Design review of a minibinder against a NIPSNAP domain protein

The target was a NIPSNAP domain-containing protein from Pseudomonadota. The site comprised a helix, the loop following it and neighbouring residues from near the start of the chain. The binder was a helical miniprotein of 90 residues.

Target sequence: MIHQLRIYEIFEHNKAAFHVRFRDHAARIMRTRYGFRIVAMWESRFGEQTEFVYVLEWPDEAAKTAGWAAFMADAEWTEIKRVTHAEHGLMVGQIEDRLLTPVDYSPVAGRSLLALDR

Starting binder sequence: MSEEELLAAYRALKLRILREALEEAGYSEEERASILRLAEAQEDREVRAFLTSEEYSPEEKAEYARSYAGPDAERIARSWVRSFLRSVPR

All structures and outcomes here came from a prediction model rather than measurement, so real binding may differ.

In the starting design, the binder's second helix lay against target Phe11, His13 and Leu90. The following loop and third helix met target Arg21, Lys81 and His85, while the fourth helix reached target Ala86 and His13. Each mutant was made from the best design so far and compared with it, and its changes were kept only if it ranked higher.

The first mutant, R45G with W80Q, ranked higher than the start. On the binder's fourth helix, Trp80 had rested against target His13, whereas Gln80 hydrogen-bonded to the backbone of target His85 and Ala86 and touched Ala86 and Gly89. An amide suits the exposed backbone at the end of a helix, which may explain the gain. Binder Arg45 had only grazed target Glu9, so glycine gave up little contact. Neither change was tested alone, and both were kept.

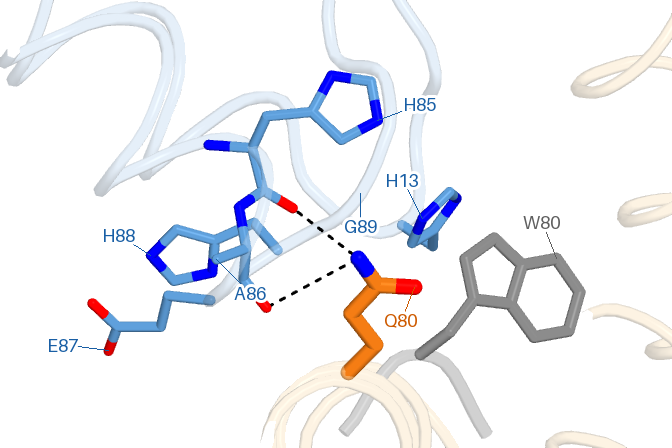
W80Q beside target His13, His85, Ala86 and Gly89, with the old side chain gray, the new one orange and target residues blue. Throughout, dashed lines are the polar contacts of just the one model drawn; the text counts only contacts that most of the models share.

Combining E46W with Q80S ranked far lower. Binder Glu46, on the second helix, had hydrogen-bonded to target His13 and lain against Leu90. The model could not place this mutant reliably, so its new contacts were unknown. Tryptophan may have been too bulky there, and serine too short to reach the target backbone as Gln80 had.

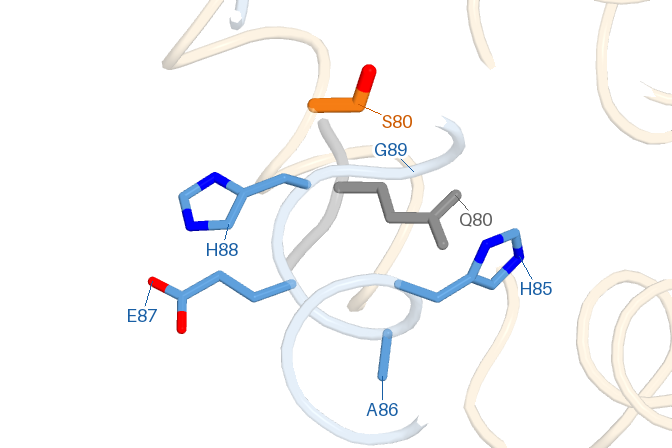
Q80S beside the target stretch from His85 to Gly89.

E46R with E63N also ranked far lower, and its position on the target was uncertain. Binder Glu63, on the third helix, had only brushed target Arg82. The likelier cause was therefore the replacement of binder Glu46 by a longer, positive side chain that could not accept a hydrogen bond from target His13.

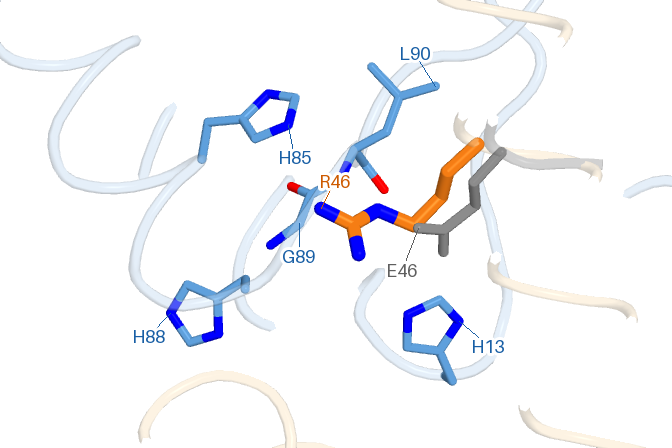
E46R laid onto the earlier design's pose, near target His13, His85 and Leu90.

The mutant carrying E60L and E63Q ranked far lower. Both changes removed negative charge from the binder's third helix, where Glu60 had formed a salt bridge with target Lys81. No dependable binding arrangement emerged. Leucine cannot pair with a lysine's charge, so losing that bridge plausibly mattered more than neutralising the peripheral binder Glu63.

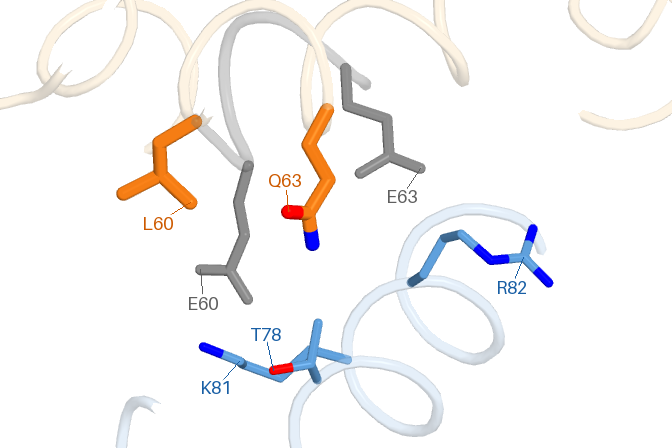
E60L and E63Q laid onto the earlier design's pose, near target Thr78, Lys81 and Arg82.

Together, E46L, E55L and S87A ranked far lower. In the binder's loop, Glu55 had formed a salt bridge with target Arg21. Leu55 lost it, although it kept a backbone hydrogen bond to target Lys81 and touched Val92 and Ile95. Binder Leu46 lay against target Phe11 and Leu90 but made no hydrogen bond to His13, while binder Ala87 touched that histidine as serine had. The binder also shifted, losing contacts made by its Gln42 and Thr52. Hydrophobic contact apparently could not replace the polar pairings.

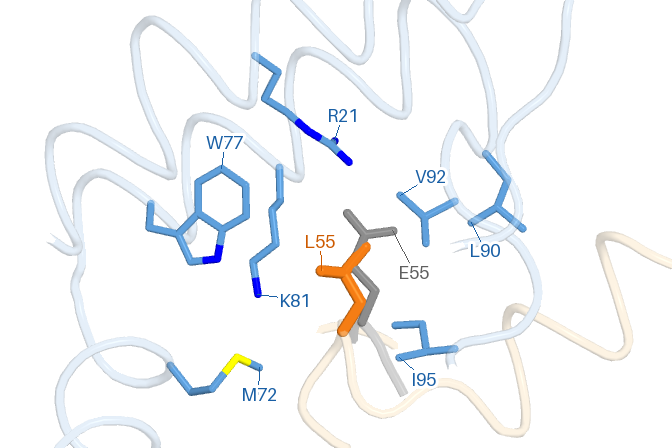
E55L among target Arg21, Lys81, Val92 and Ile95.

Q42R paired with T52G ranked lower. On the binder's second helix, Arg42 lay against target Phe11 and His13 but lacked the hydrogen bond that Gln42 had made to His13. Binder Glu46 lost its bond to the same histidine, and Gly52 gave up the one from Thr52 to target Gln94. Any of these losses could have contributed.

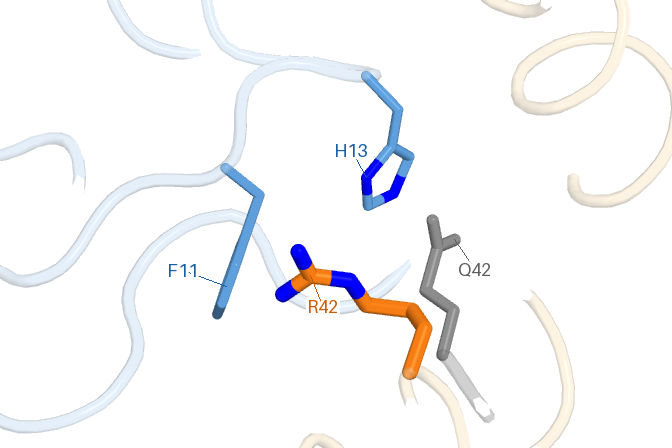
Q42R next to target Phe11 and His13.

A mutant with G45R, V47E and R75A ranked far higher, and all three changes were carried forward. The restored binder Arg45 now formed a salt bridge with target Glu9 and lay against Phe11, a much fuller engagement than at the start. Arginine suits such a spot, offering a charged tip to the acid and a long stem to the ring. Binder positions 47 and 75 had no stable target contact before or after. The bridge was the most visible explanation, but those two changes may have helped indirectly.

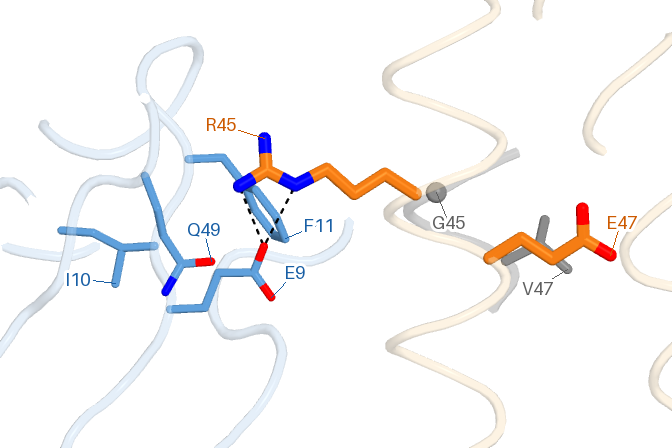
G45R and V47E with target Glu9, Ile10, Phe11 and Gln49.

F50E with E55R ranked far lower than this new best design so far, and the model found no trustworthy placement. On the binder's second helix, Phe50 had covered target His85 and Leu90, a patch where a carboxylate would probably be costly to bury. Reversing the charge at binder position 55 would also be expected to turn attraction to target Arg21 into repulsion.

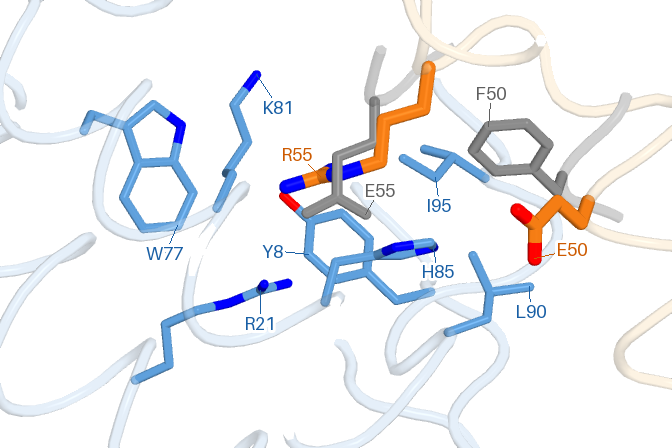
E55R and F50E near target Arg21, Lys81, His85 and Leu90.

With A9R and Y68L, the design ranked higher, and both changes were retained. Binder Tyr68, on the third helix, had touched target His85 and hydrogen-bonded to the backbone of Ala86. Leu68 made no lasting contact, nor did either residue at position 9 on the binder's first helix. Elsewhere, binder Glu60 gained a hydrogen bond to target Thr78 and binder Gln80 settled against target Ala86, while binder Tyr64 lost its hold on target Arg82. A small readjustment of the interface may have helped, though the contacts did not show which change was responsible.

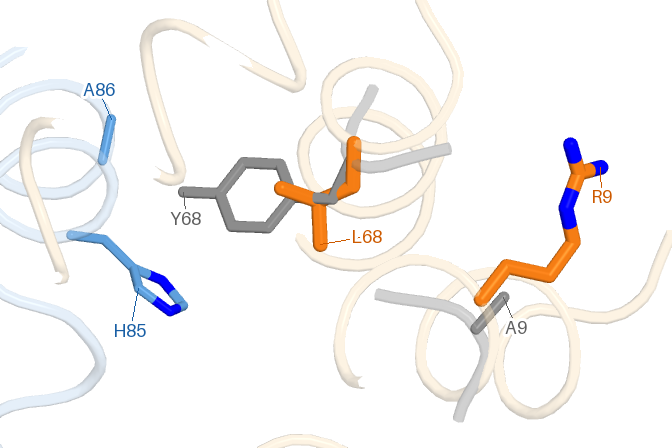
Y68L and A9R, shown with target His85 and Ala86.

E3L and P71E left the ranking about level. Neither binder position, one in the first helix and one in a loop, engaged the target before or after. Binder Gln80 lost its contacts with target Ala86 at no evident cost.

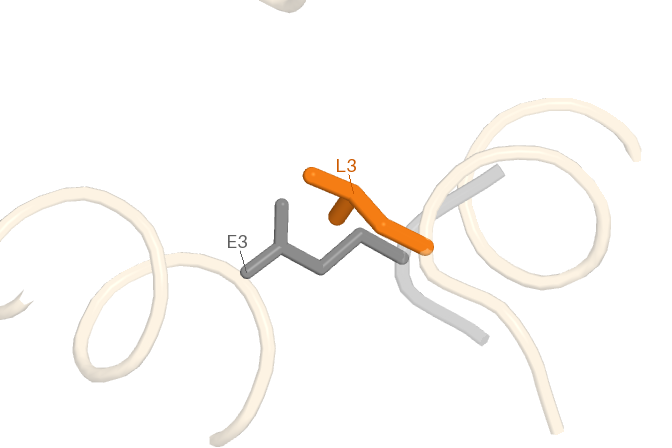
E3L, with no target residue close enough to be drawn.

The pair Q42S and Q80A ranked far lower. Binder Gln42 had lain against target Phe11 and His13, and binder Gln80 had bonded to the backbone of target His85 and Ala86. Neither shorter replacement held a contact, and binder Arg45 also lost its bridge to target Glu9. Side-chain reach seemed to matter at one or both positions.

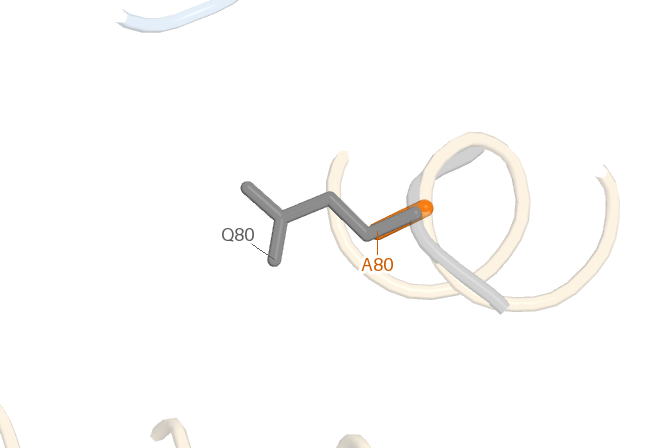
Q80A with the old binder laid onto the new pose and no target residue close enough to be drawn.

E30A with A69G ranked about the same as the best design so far. These positions, on the binder's second and third helices, made no persistent target contact in either form. A new hydrogen bond from binder Tyr64 to the backbone of target His85 brought no clear benefit.

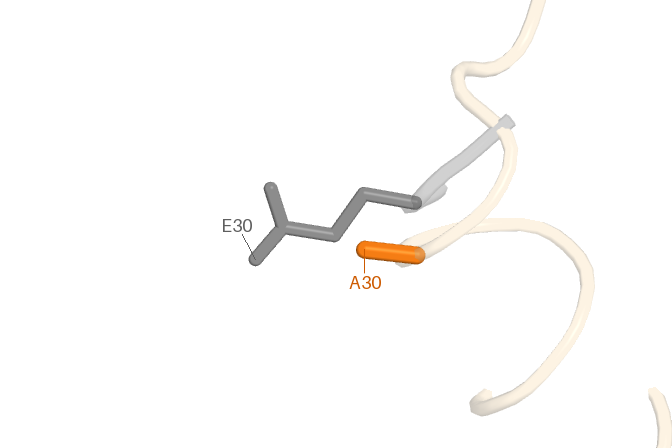
E30A, with no target residue within drawing distance.

When E30A was combined with L38A, the ranking was again essentially unchanged. Both positions lay on the binder's second helix without engaging the target, and trimming them to alanine left the interface contacts as they were.

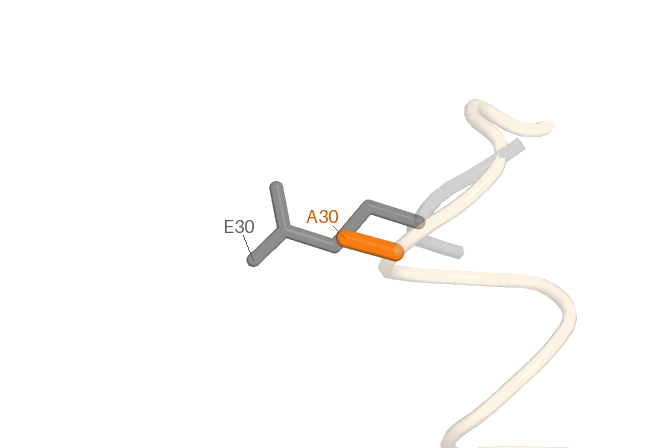
E30A, with no target residue near enough to appear.

R45Y and E55D together ranked about level. Binder Tyr45 replaced the salt bridge to target Glu9 with a hydrogen bond and still lay against Phe11. Binder Asp55 kept the bridge to target Arg21 and the backbone bond to Lys81, although it no longer packed against Lys81 or Val92. Some contacts from the binder's second helix also lapsed. Preserving the main polar partners probably explained the tolerance, though opposing effects could have cancelled.

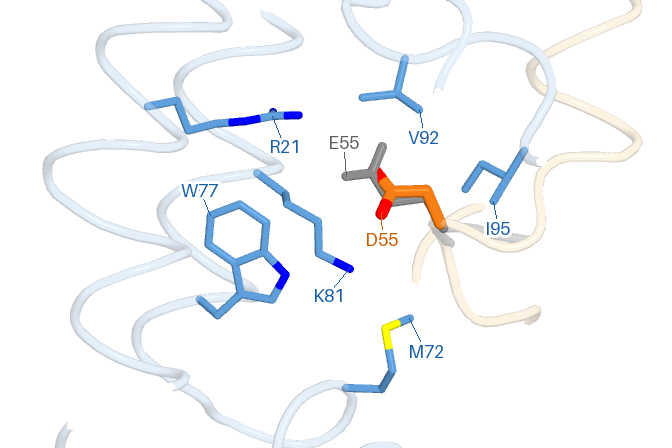
E55D near target Arg21, Trp77, Lys81 and Val92.

The combination of E60L, I76V and F84L ranked far lower and yielded no reliable complex. Leucine could reproduce neither the salt bridge from binder Glu60 to target Lys81 nor its hydrogen bond to Thr78. On the binder's fourth helix, Ile76 and Phe84 had touched target Ala86 and His13 respectively, so shrinking them may have added to the loss.

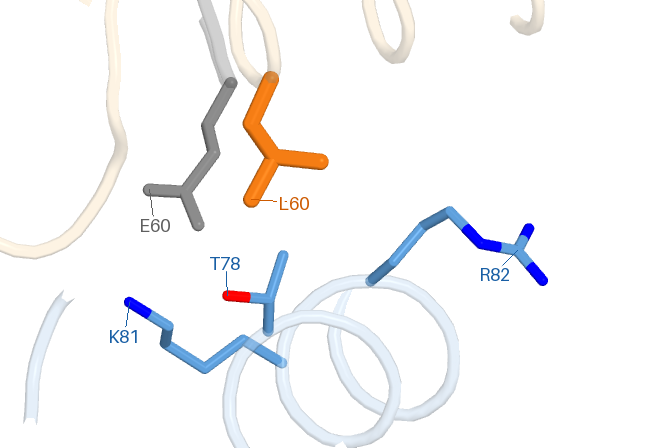
E60L beside target Thr78, Lys81 and Arg82.

E55K with Y64F likewise ranked far lower, and the binder's placement was unresolved. Lysine put a positive charge at the position that had paired with target Arg21, a plausible source of repulsion. Binder Tyr64 had rested on target His85 and Ala86, and the loss of its hydroxyl could not be assumed harmless.

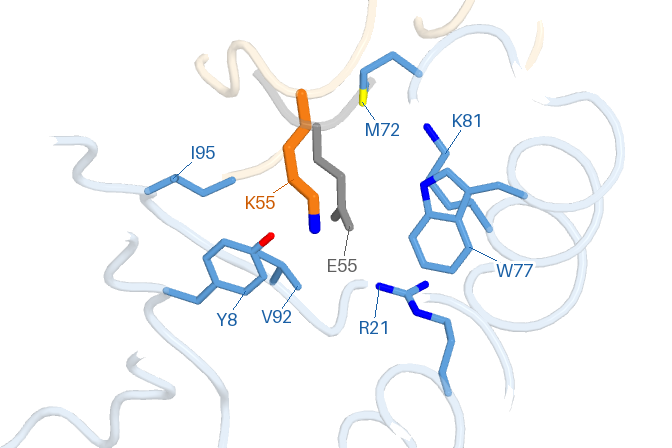
E55K laid onto the earlier design's pose, near target Arg21, Trp77 and Lys81.

Pairing Q42R with Y64F gave a mutant that ranked far lower. Binder Arg42 touched target His13 but no longer Phe11, and binder Phe64 touched target His85 but no longer Ala86. Binder Tyr56 also lost its hydrogen bond to target His85, and binder Gln80 its packing against target Ala86. The interface seemed to loosen in both regions, with neither change clearly to blame.

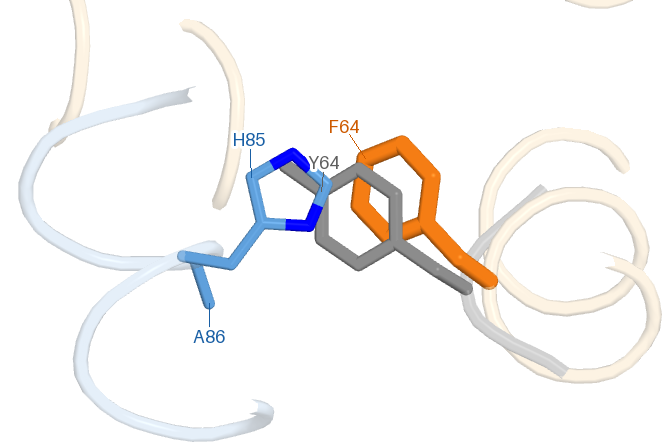
Y64F next to target His85 and Ala86.

E60N with I76Y ranked far lower. The shorter, neutral binder Asn60 scarcely reached target Thr78 and made no bridge to Lys81, while binder Tyr76 touched target Ala86 as isoleucine had. Binder Glu55 also lost its bridge to target Arg21 and its packing against Lys81 and Val92. This fitted a need for an acid at binder position 60, although the larger tyrosine could also have disturbed the fit.

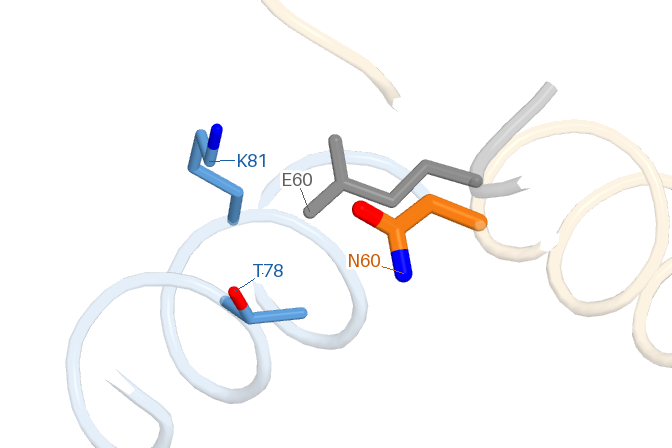
E60N beside target Thr78 and Lys81.

The best design overall was the one produced by A9R and Y68L. It differed from the start by A9R, V47E, Y68L, R75A and W80Q, with binder Arg45 having been removed and restored. It ranked far higher than the start, and its interface was predicted with confidence.

Final binder sequence: MSEEELLARYRALKLRILREALEEAGYSEEERASILRLAEAQEDREERAFLTSEEYSPEEKAEYARSLAGPDAEAIARSQVRSFLRSVPR

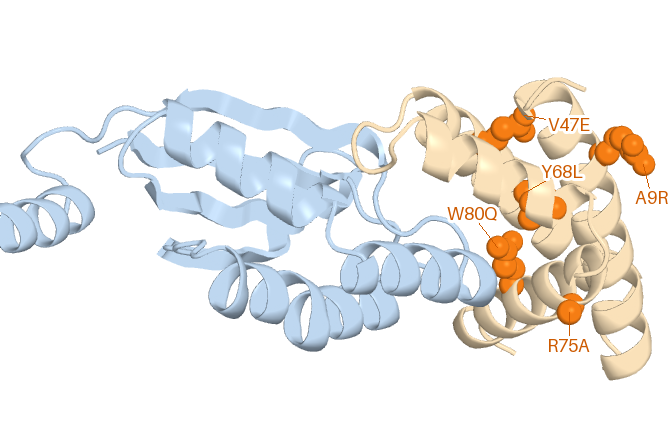
The final complex, with the target pale blue, the binder pale orange and side chains that differ from the start as orange spheres.

For this target, the predictions favored a binder that matched the site's charges and hydrogen-bonding groups, although every mutant carried several changes and the role of each position remained an inference. They favored acids at binder positions 55 and 60, facing target Arg21 and Lys81, with glutamate at both or aspartate tolerated at 55. Binder position 45 suited a long side chain able to bond to target Glu9 and cover Phe11, either arginine or tyrosine. Binder Glu46 and Gln42 served target His13 and Phe11, and binder Gln80 supplied an amide that reached the backbone of target His85 and Ala86. Between these polar anchors, binder Phe50, Tyr56 and Tyr64 provided aromatic packing around target His85, with the first two also covering Leu90.

The predictions disfavored mutants with a positive or hydrophobic residue at binder position 55, a neutral one at 60, or tryptophan, arginine or leucine at 46. They also went against those with short side chains at 42 or 80, arginine at 42, an acid at 50 or phenylalanine at 64. Above all, they favored keeping the binder's polar partners for this site over exchanging them for hydrophobic bulk.